Designing a minibinder for a Cytophagales thioredoxin domain-containing protein

The starting design is a 69-residue minibinder with two helices, modelled against a thioredoxin domain-containing protein from Cytophagales. The target sequence may represent just one domain of that protein.

Target: MFSLFTTSKKGQPSVVKKPSKPRFAARLIIVKRHADWCAASKVMTPVFNDLKNRFDGREVLFVDFNYTNNTSRYQSDLLATALGVDRSVKKHAGTGFILLIDAETKQVIEKFTRRQSFEEMVNLVKDRLLESLEREKMIAQLQKEAGKGK

Starting binder: QLSRIQQLAERLKAQTDRQLERSREIIREDREESGEGEDDEEEAEEYAELLSEETGELFRIARKALSSA

The predicted pose of the binder on its target:
Amino acid sequence: MFSLFTTSKKGQPSVVKKPSKPRFAARLIIVKRHADWCAASKVMTPVFNDLKNRFDGREVLFVDFNYTNNTSRYQSDLLATALGVDRSVKKHAGTGFILLIDAETKQVIEKFTRRQSFEEMVNLVKDRLLESLEREKMIAQLQKEAGKGK
Amino acid sequence: QLSRIQQLAERLKAQTDRQLERSREIIREDREESGEGEDDEEEAEEYAELLSEETGELFRIARKALSSA
Repeated sequence: MFSLFTTSKKGQPSVVKKPSKPRFAARLIIVKRHADWCAASKVMTPVFNDLKNRFDGREVLFVDFNYTNNTSRYQSDLLATALGVDRSVKKHAGTGFILLIDAETKQVIEKFTRRQSFEEMVNLVKDRLLESLEREKMIAQLQKEAGKGK
Repeated sequence: QLSRIQQLAERLKAQTDRQLERSREIIREDREESGEGEDDEEEAEEYAELLSEETGELFRIARKALSSA
């Protein structure tokens, strides 16, 4: 006799230890809220691109949320949900600005508009990257200290 | 070691608290003087609660080590 199906039963209730949810490789998520009909969005587009270039190769994920029409809005909402930032981004209605989000806590920790200079934005991103690294080191050290068998 | 674990947990909490306060400040600034703009403290509390579970676990470890001393 022969096997007709390849069915797999996945039921191992005694083992619930899945790997920890993988973190993004990013420490920060930088979101541009954009609409083509928004003049501030047009002003902020070169700023967003300049930030992308300045932090190329760093642990920063750049995302454009475009709200110009229903299709782009749906795509943006889906991506925000996938990144886990949908609740935080929702608190900041409108377009024409940039949000700096901590990738672990999902909190919006800076908002950039044309009121800041580009170098002020760069300095803030650098500072938040250092804080993210410091937090990672504190957590690793706590885990190490808690794991010692004294 | 107990003091070290507690110090690290307190520093982590302080950093988290600063992030939450910064986030609330940005929302406040966005509201300007819009009257009864909805305060989204409920969502901030929910997000803080998720983060607090990890921080709380570290605090529970620190407190347990302290009671054993």

The binder's first helix makes most of the contact. Its early turns lie along a target helix bearing Met138 and Leu142, and its later turns cross a loop and strand running from target Thr105 to Lys111. The second helix reaches target Lys91, Thr105 and Leu142.

Every structure and outcome here is a computed prediction, with no binding experiment behind it. Each trial mutates the binder and is compared with the incumbent, the best design up to that point.

Trial 1. Problem: Binder Arg22 rests on target Ile109 and forms a salt bridge with Glu110, while binder Ile26 sits against target His92 and Val108 through Lys111. What do p.Arg22Met and p.Ile26His do together? Solution: The pair is predicted to destabilize the complex, and the starting design stays. The variant cannot be placed reliably. Losing a charge pair and putting a polar ring in an aliphatic site could each be costly, but their effects cannot be separated.

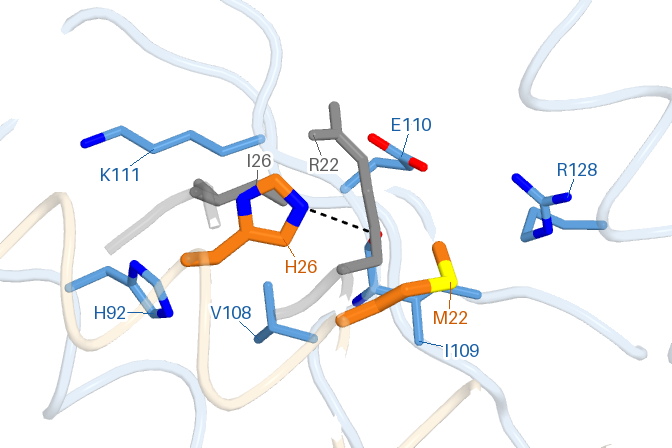
Mutations p.Arg22Met and p.Ile26His near target His92 and Val108 through Lys111, with old side chains gray, new ones orange and target residues blue. In every panel, a dashed line is a polar contact in that particular model; a bond that most other predictions lack is treated as absent in the text.

Trial 2. Problem: Binder Leu8 lies against target Met138, Gln141 and Leu142, and binder Ser23 hydrogen-bonds to target Gln107. How does the design fare with p.Leu8Phe and p.Ser23Lys? Solution: These mutations are expected to reduce affinity and are dropped. No dependable binding geometry emerges. Both enlarge a side chain already touching the target, so crowding at either site is plausible.

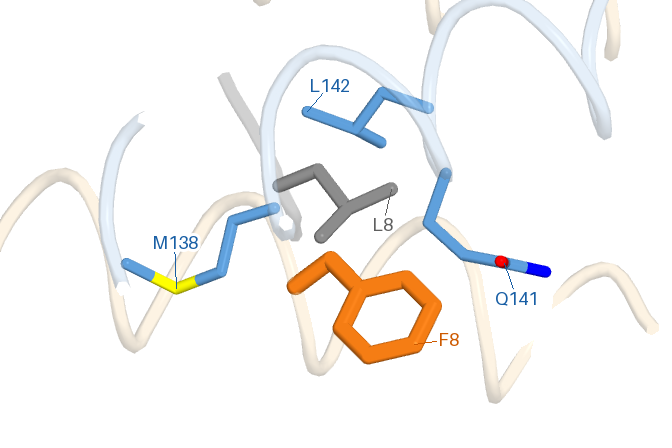
Mutation p.Leu8Phe beside target Met138, Gln141 and Leu142.

Trial 3. Problem: What happens when p.Leu8Trp alone changes the residue facing target Met138, Gln141 and Leu142? Solution: It is predicted to destabilize the complex, so leucine remains. The binder's placement is again uncertain, but this time position 8 alone is responsible. The surface of this target helix probably has too little room for an indole ring, however hydrophobic.

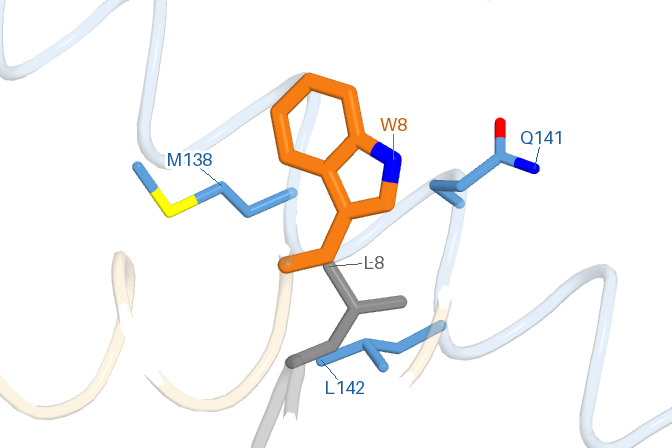
Mutation p.Leu8Trp beside target Met138, Gln141 and Leu142.

Trial 4. Problem: Binder Leu20 leans on target Gln107. What follows from swapping it for its isomer, p.Leu20Ile? Solution: Expected affinity is about the same, and the incumbent stands. Ile20 only grazes Gln107, while binder Leu51 moves against that residue and binder Ala65 meets target Ala146. The new contacts may offset the diminished one.

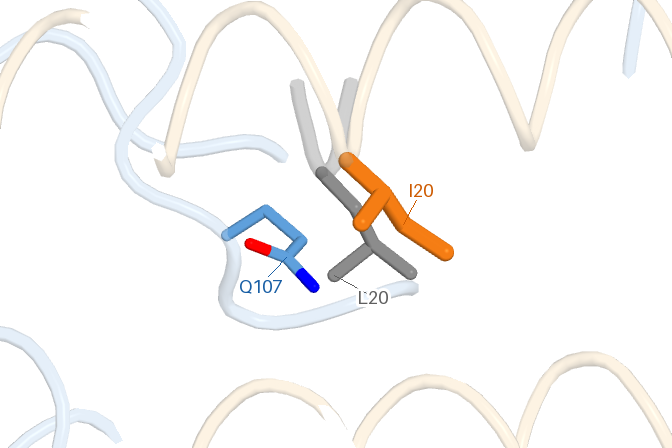
Mutation p.Leu20Ile near target Gln107.

Trial 5. Problem: Binder Leu8 touches target Met138, Gln141 and Leu142, and binder Tyr47 brushes target Ser88 and Gln107. What is the effect of p.Leu8Thr with p.Tyr47Thr? Solution: The pair is predicted to stabilize the complex, and this design becomes the incumbent. Thr8 keeps leucine's neighbours and adds a hydrogen bond to Gln141, while Thr47 touches and hydrogen-bonds to target Lys91. The binder shifts, bringing its Leu51 onto target Gln107 and its Ala65 onto target Leu142, and giving up contacts made by its Ile5, Gln15 and Leu20. Threonine offers a methyl and a hydroxyl in little space, which may suit these partly polar surfaces, though neither mutation can be credited alone.

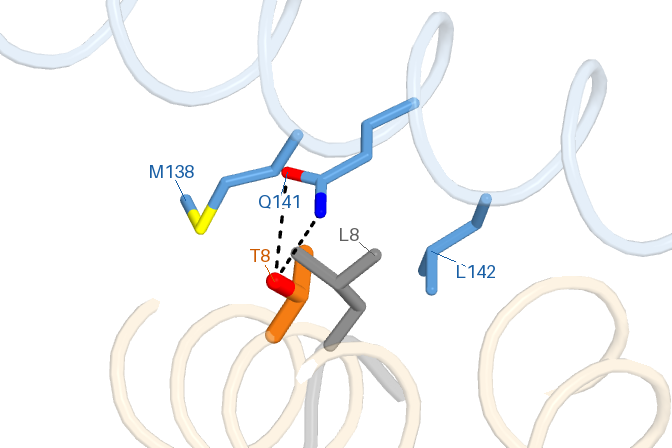
Mutation p.Leu8Thr beside target Met138, Gln141 and Leu142.

Trial 6. Problem: Binder Arg22 engages target Ile109 and Glu110, and binder Ala65 now touches target Leu142. What comes of p.Arg22Asn with p.Ala65Met? Solution: A large reduction in affinity is expected, and both are discarded. The model offers no trustworthy arrangement. Asparagine is short and neutral, so it cannot reproduce the salt bridge, and methionine may overfill the space beside Leu142. Either could account for the loss.

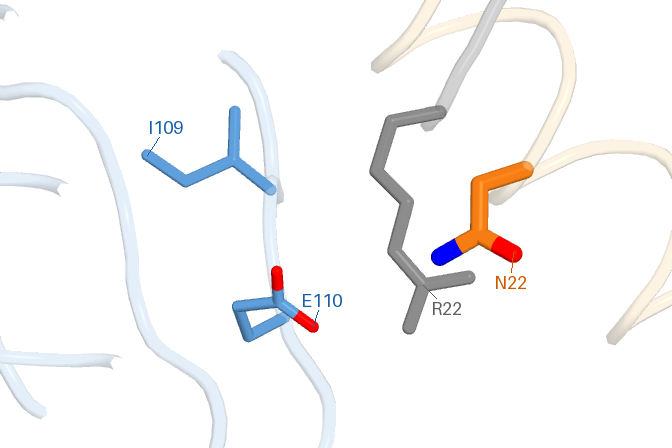
Mutation p.Arg22Asn near target Ile109 and Glu110, with the variant overlaid on the earlier design's pose.

Trial 7. Problem: In the incumbent, binder Glu54 hydrogen-bonds to target Gln107. What does removing its charge with p.Glu54Gln do? Solution: Predicted stability hardly moves, so glutamate stays. Gln54 only skims target Thr105, and binder Thr47 stops leaning on target Lys91. In this model the amide appears to find no firm partner.

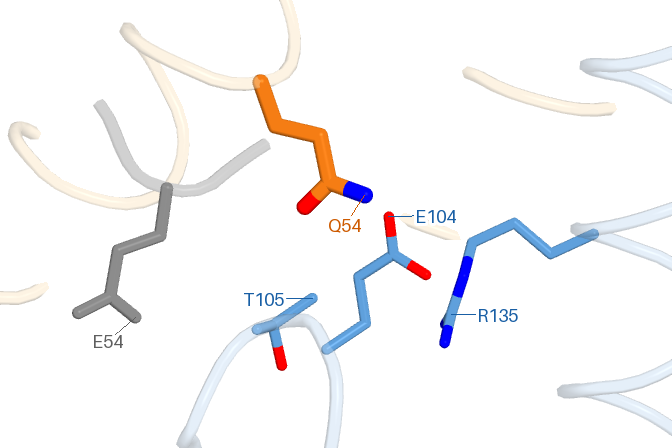
Mutation p.Glu54Gln near target Glu104, Thr105 and Arg135, with the old binder overlaid on the new pose.

Trial 8. Problem: Binder Arg11 lies against target Met138, and binder Gln15 hydrogen-bonds to the backbone of target Glu131. How do p.Arg11Phe and p.Gln15Thr turn out? Solution: Together they are predicted to destabilize the complex and are not kept. Phe11 spreads over target Glu134, Arg135 and Met138, while Thr15 touches Glu131 and hydrogen-bonds to Arg135. However, the backbone bond disappears, as do the bond from binder Thr8 to target Gln141 and the close fit of binder Asp30 against target Lys111. Binder Arg18 also approaches the like-charged target Arg128. The local gains seem outweighed by these disturbances.

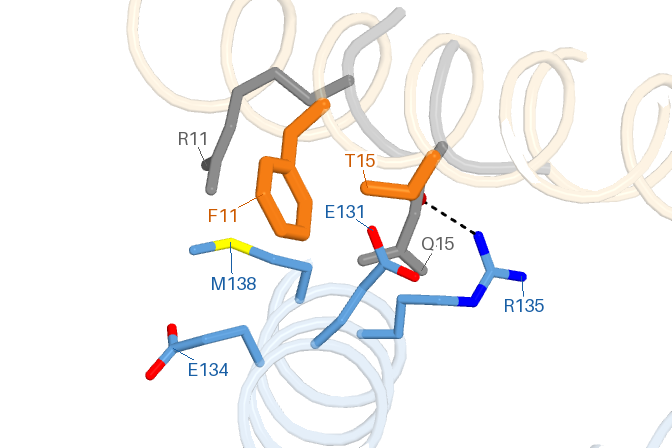
Mutations p.Arg11Phe and p.Gln15Thr near target Glu131, Glu134, Arg135 and Met138.

Trial 9. Problem: Binder Glu43 makes glancing contact with target Lys91. What results from p.Glu43Ala? Solution: No real change in affinity is expected, and the incumbent holds. Ala43 is just as marginal, and binder Ile27 and Thr47 ease away from Lys91. The glutamate probably contributes little in this pose.

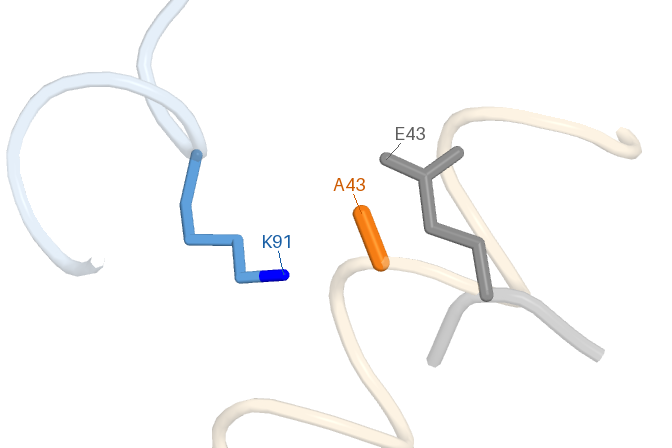
Mutation p.Glu43Ala near target Lys91.

Trial 10. Problem: Binder Arg4 skims target Gln141 and Glu145, and binder Ala9 touches target Leu142. What do p.Arg4Phe and p.Ala9Val bring? Solution: The combination is expected to reduce affinity and is set aside. Phe4 settles on Gln141 and Val9 stays with Leu142, but binder Thr8 loses its bond to Gln141. Farther along, binder Gln19 leaves target Gln107 and binder Ile26 leaves target Val108. Added bulk from either mutation may nudge the first helix out of place, despite some new contacts on the second.

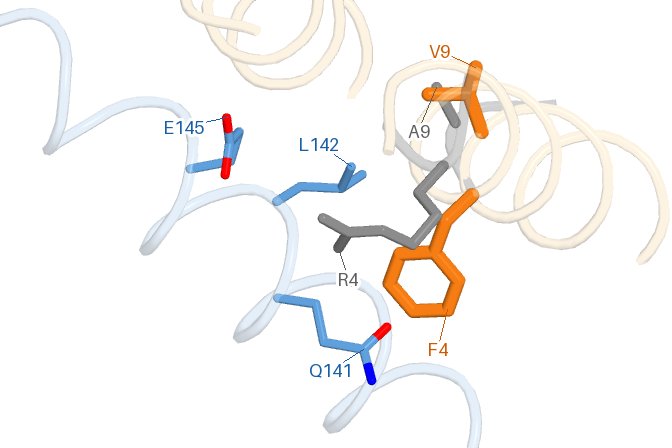
Mutations p.Arg4Phe and p.Ala9Val near target Gln141, Leu142 and Glu145.

Trial 11. Problem: With binder Arg4 still lightly touching target Gln141 and Glu145, what does p.Arg4Lys do? Solution: The complex is predicted to be about as stable as before, so arginine stays. Lys4 just reaches Gln141, and binder Ile27 loses touch with target Lys91. One flexible cation seems as serviceable as another at this edge.

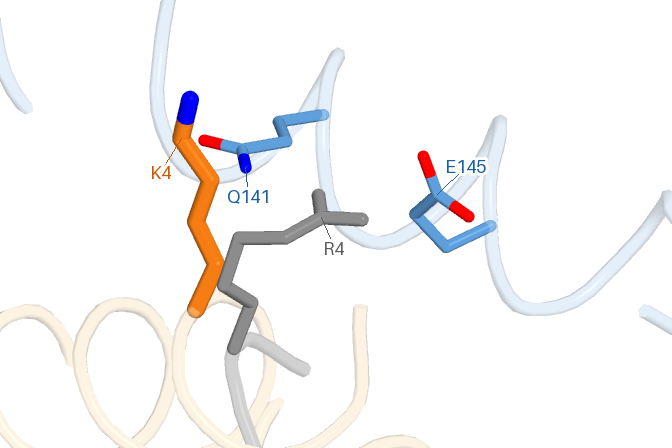
Mutation p.Arg4Lys near target Gln141 and Glu145.

Trial 12. Problem: Binder Ile5 rests against target Glu145. What is the outcome of p.Ile5Lys? Solution: It is expected to enhance affinity and joins the two threonines in a new incumbent. Lys5 still lies against Glu145. Elsewhere, binder Ser52 bonds to the backbone of target Thr105, binder Glu54 meets target Glu104, and binder Thr47 loosens against target Lys91. A positive side chain plausibly suits an acidic neighbour better than a hydrocarbon does, although no salt bridge appears.

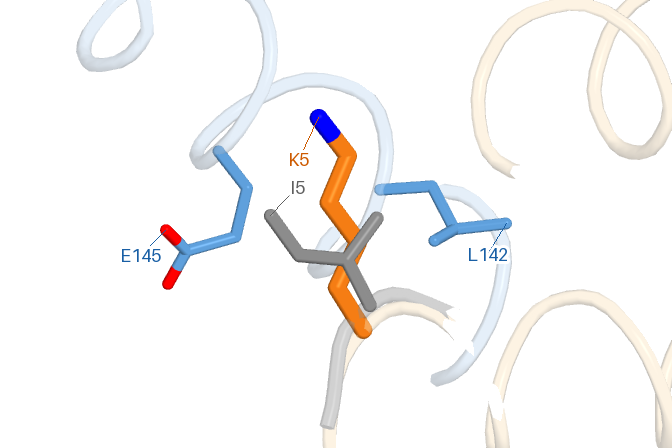
Mutation p.Ile5Lys near target Leu142 and Glu145.

Trial 13. Problem: Binder Asp30 hydrogen-bonds to target His92 and lies against target Lys111 in a salt bridge. How does p.Asp30Ser fare? Solution: It is predicted to destabilize the complex severely, and aspartate is retained. The variant has no convincing placement. Serine is shorter and uncharged, so it probably cannot serve both partners. Because the mutation comes alone, this is direct evidence that position 30 matters in the model.

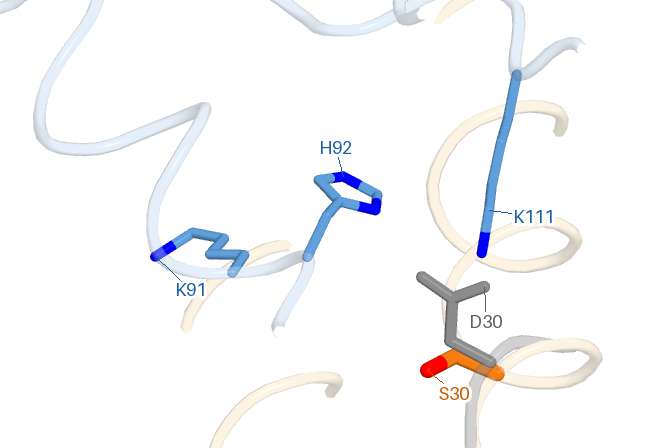
Mutation p.Asp30Ser near target Lys91, His92 and Lys111, with the variant overlaid on the earlier design's pose.

Trial 14. Problem: Binder Arg22 contacts target Ile109 and Glu110, and binder Leu50 has a backbone hydrogen bond with target Gln107. What happens with p.Arg22Phe and p.Leu50Phe? Solution: Expected affinity falls sharply, leaving the incumbent in place. The binding geometry is unresolved. Methionine, asparagine and phenylalanine at position 22 all forfeit the charge pair with Glu110, which suggests a shared cause. Each comes with a second mutation, though, and here the ring at position 50 could also interfere.

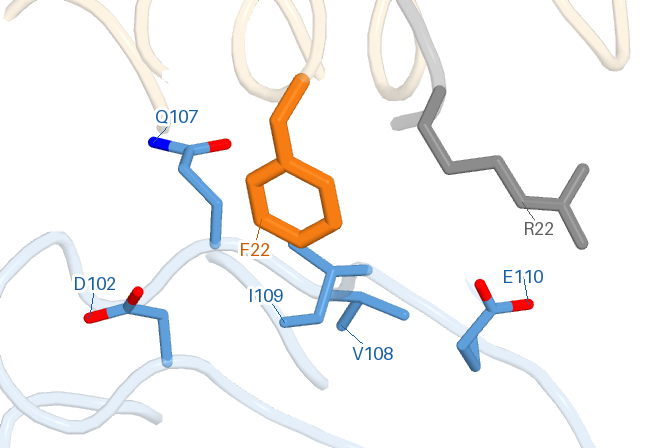
Mutation p.Arg22Phe near target Asp102 and Gln107 through Glu110, with the variant overlaid on the earlier design's pose.

Trial 15. Problem: Binder Glu49 forms a salt bridge with target Lys91. What does p.Glu49Leu do? Solution: Predicted affinity is essentially unchanged, and the mutation is not adopted. Leu49 has no consistent partner, and binder Ile61 parts from target Leu142. This salt bridge appears dispensable, perhaps because other binder acids lie near the flexible lysine.

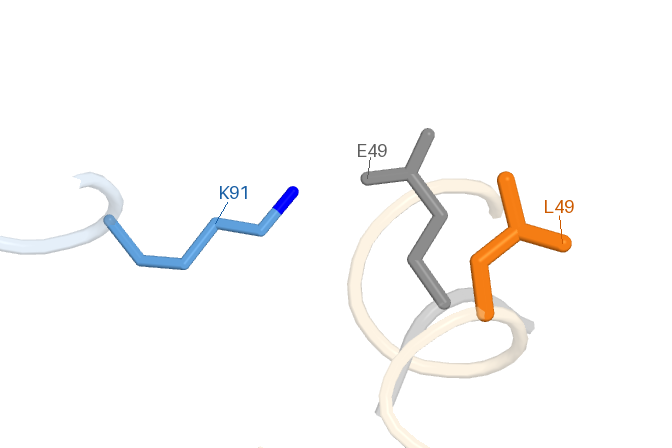
Mutation p.Glu49Leu near target Lys91.

Trial 16. Problem: Binder Arg4 remains in faint contact with target Gln141 and Glu145. What follows from p.Arg4Asn? Solution: The predicted effect on stability is negligible, so the incumbent stays. Asn4 makes no lasting contact with the target. Taken with the lysine result, this implies that position 4 needs neither length nor charge.

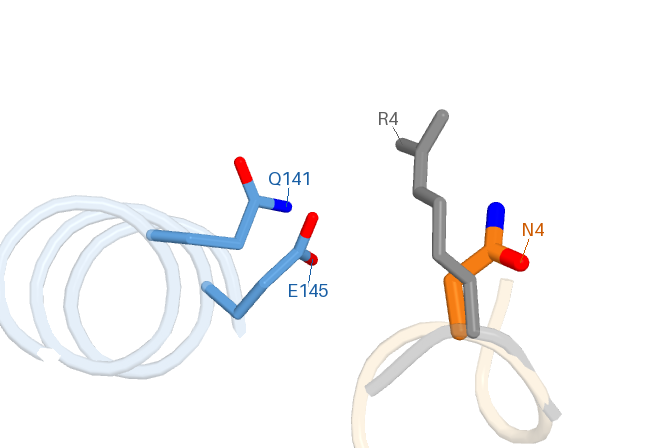
Mutation p.Arg4Asn near target Gln141 and Glu145.

Trial 17. Problem: In the incumbent carrying Lys5, binder Glu54 sits against target Glu104 and forms a salt bridge with target Lys21. What does p.Glu54Gln do in this setting? Solution: It is expected to enhance affinity greatly and is adopted. Gln54 nestles against target Thr105 and Gln107, hydrogen-bonding to Ser88, Gln107 and the backbone of Lys106. Binder Glu43 and Thr47 bond to target Lys91, and binder Leu50 reaches target Arg87, though a few contacts are lost, including Ser52's bond to target Thr105. An amide can both donate and accept hydrogen bonds, and it would avoid repulsion from Glu104. Yet the same mutation makes little difference in trial 7, where the binder differs only at position 5. The contacts do not explain that dependence.

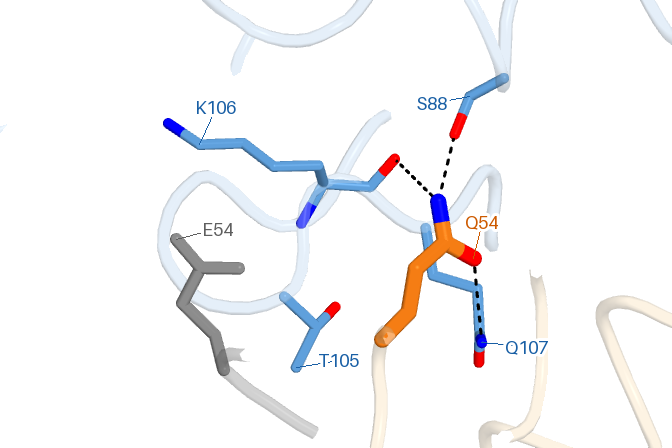
Mutation p.Glu54Gln near target Ser88, Thr105, Lys106 and Gln107, with the old binder overlaid on the new pose.

The best design overall comes from trial 17 and carries p.Ile5Lys, p.Leu8Thr, p.Tyr47Thr and p.Glu54Gln. It is predicted to bind far more strongly than the starting design, and its interface is modelled with confidence.

Final binder: QLSRKQQTAERLKAQTDRQLERSREIIREDREESGEGEDDEEEAEETAELLSEQTGELFRIARKALSSA

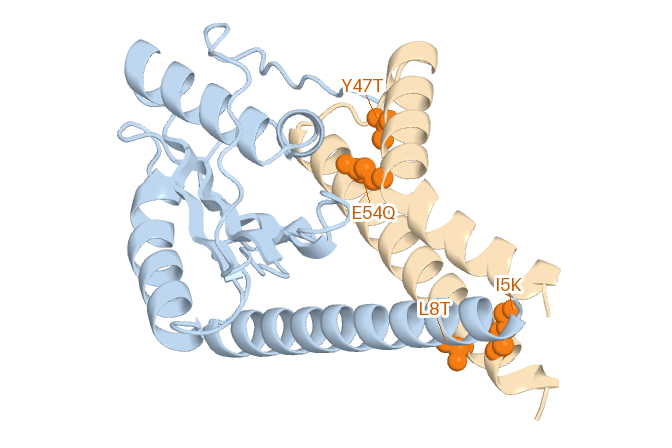
The final complex, with the target pale blue, the binder pale orange and side chains that differ from the start shown as orange spheres.

What does this target want from a binder? Along the strand from target Ile109 to Lys111, the predictions favor complementary charges around an aliphatic contact. Binder Asp30 serves target His92 and Lys111, binder Arg22 pairs with target Glu110, and binder Ile26 sits between them. The evidence is firmest for Asp30, since the other two change only in paired mutations.

Against the target helix bearing Met138, Gln141 and Leu142, the predictions favor modest side chains such as binder Thr8, Ala9 and Ala65, with binder Arg11, Leu12 and Gln15 covering the preceding turns. Lysine is preferred to isoleucine at binder position 5, although it makes no steady contact in the final model.

On the binder's second helix, the favored design places a neutral amide at position 54 to bond with target Ser88 and the Lys106–Gln107 loop, a benefit seen only alongside Lys5. Binder Thr47 and nearby glutamates attend to target Lys91 and Arg87. Binder positions 4, 20, 43 and 49 tolerate the single substitutions tried. The predictions argue against removing the charges at positions 22 and 30, and against aromatic bulk facing the target helix, most clearly at position 8.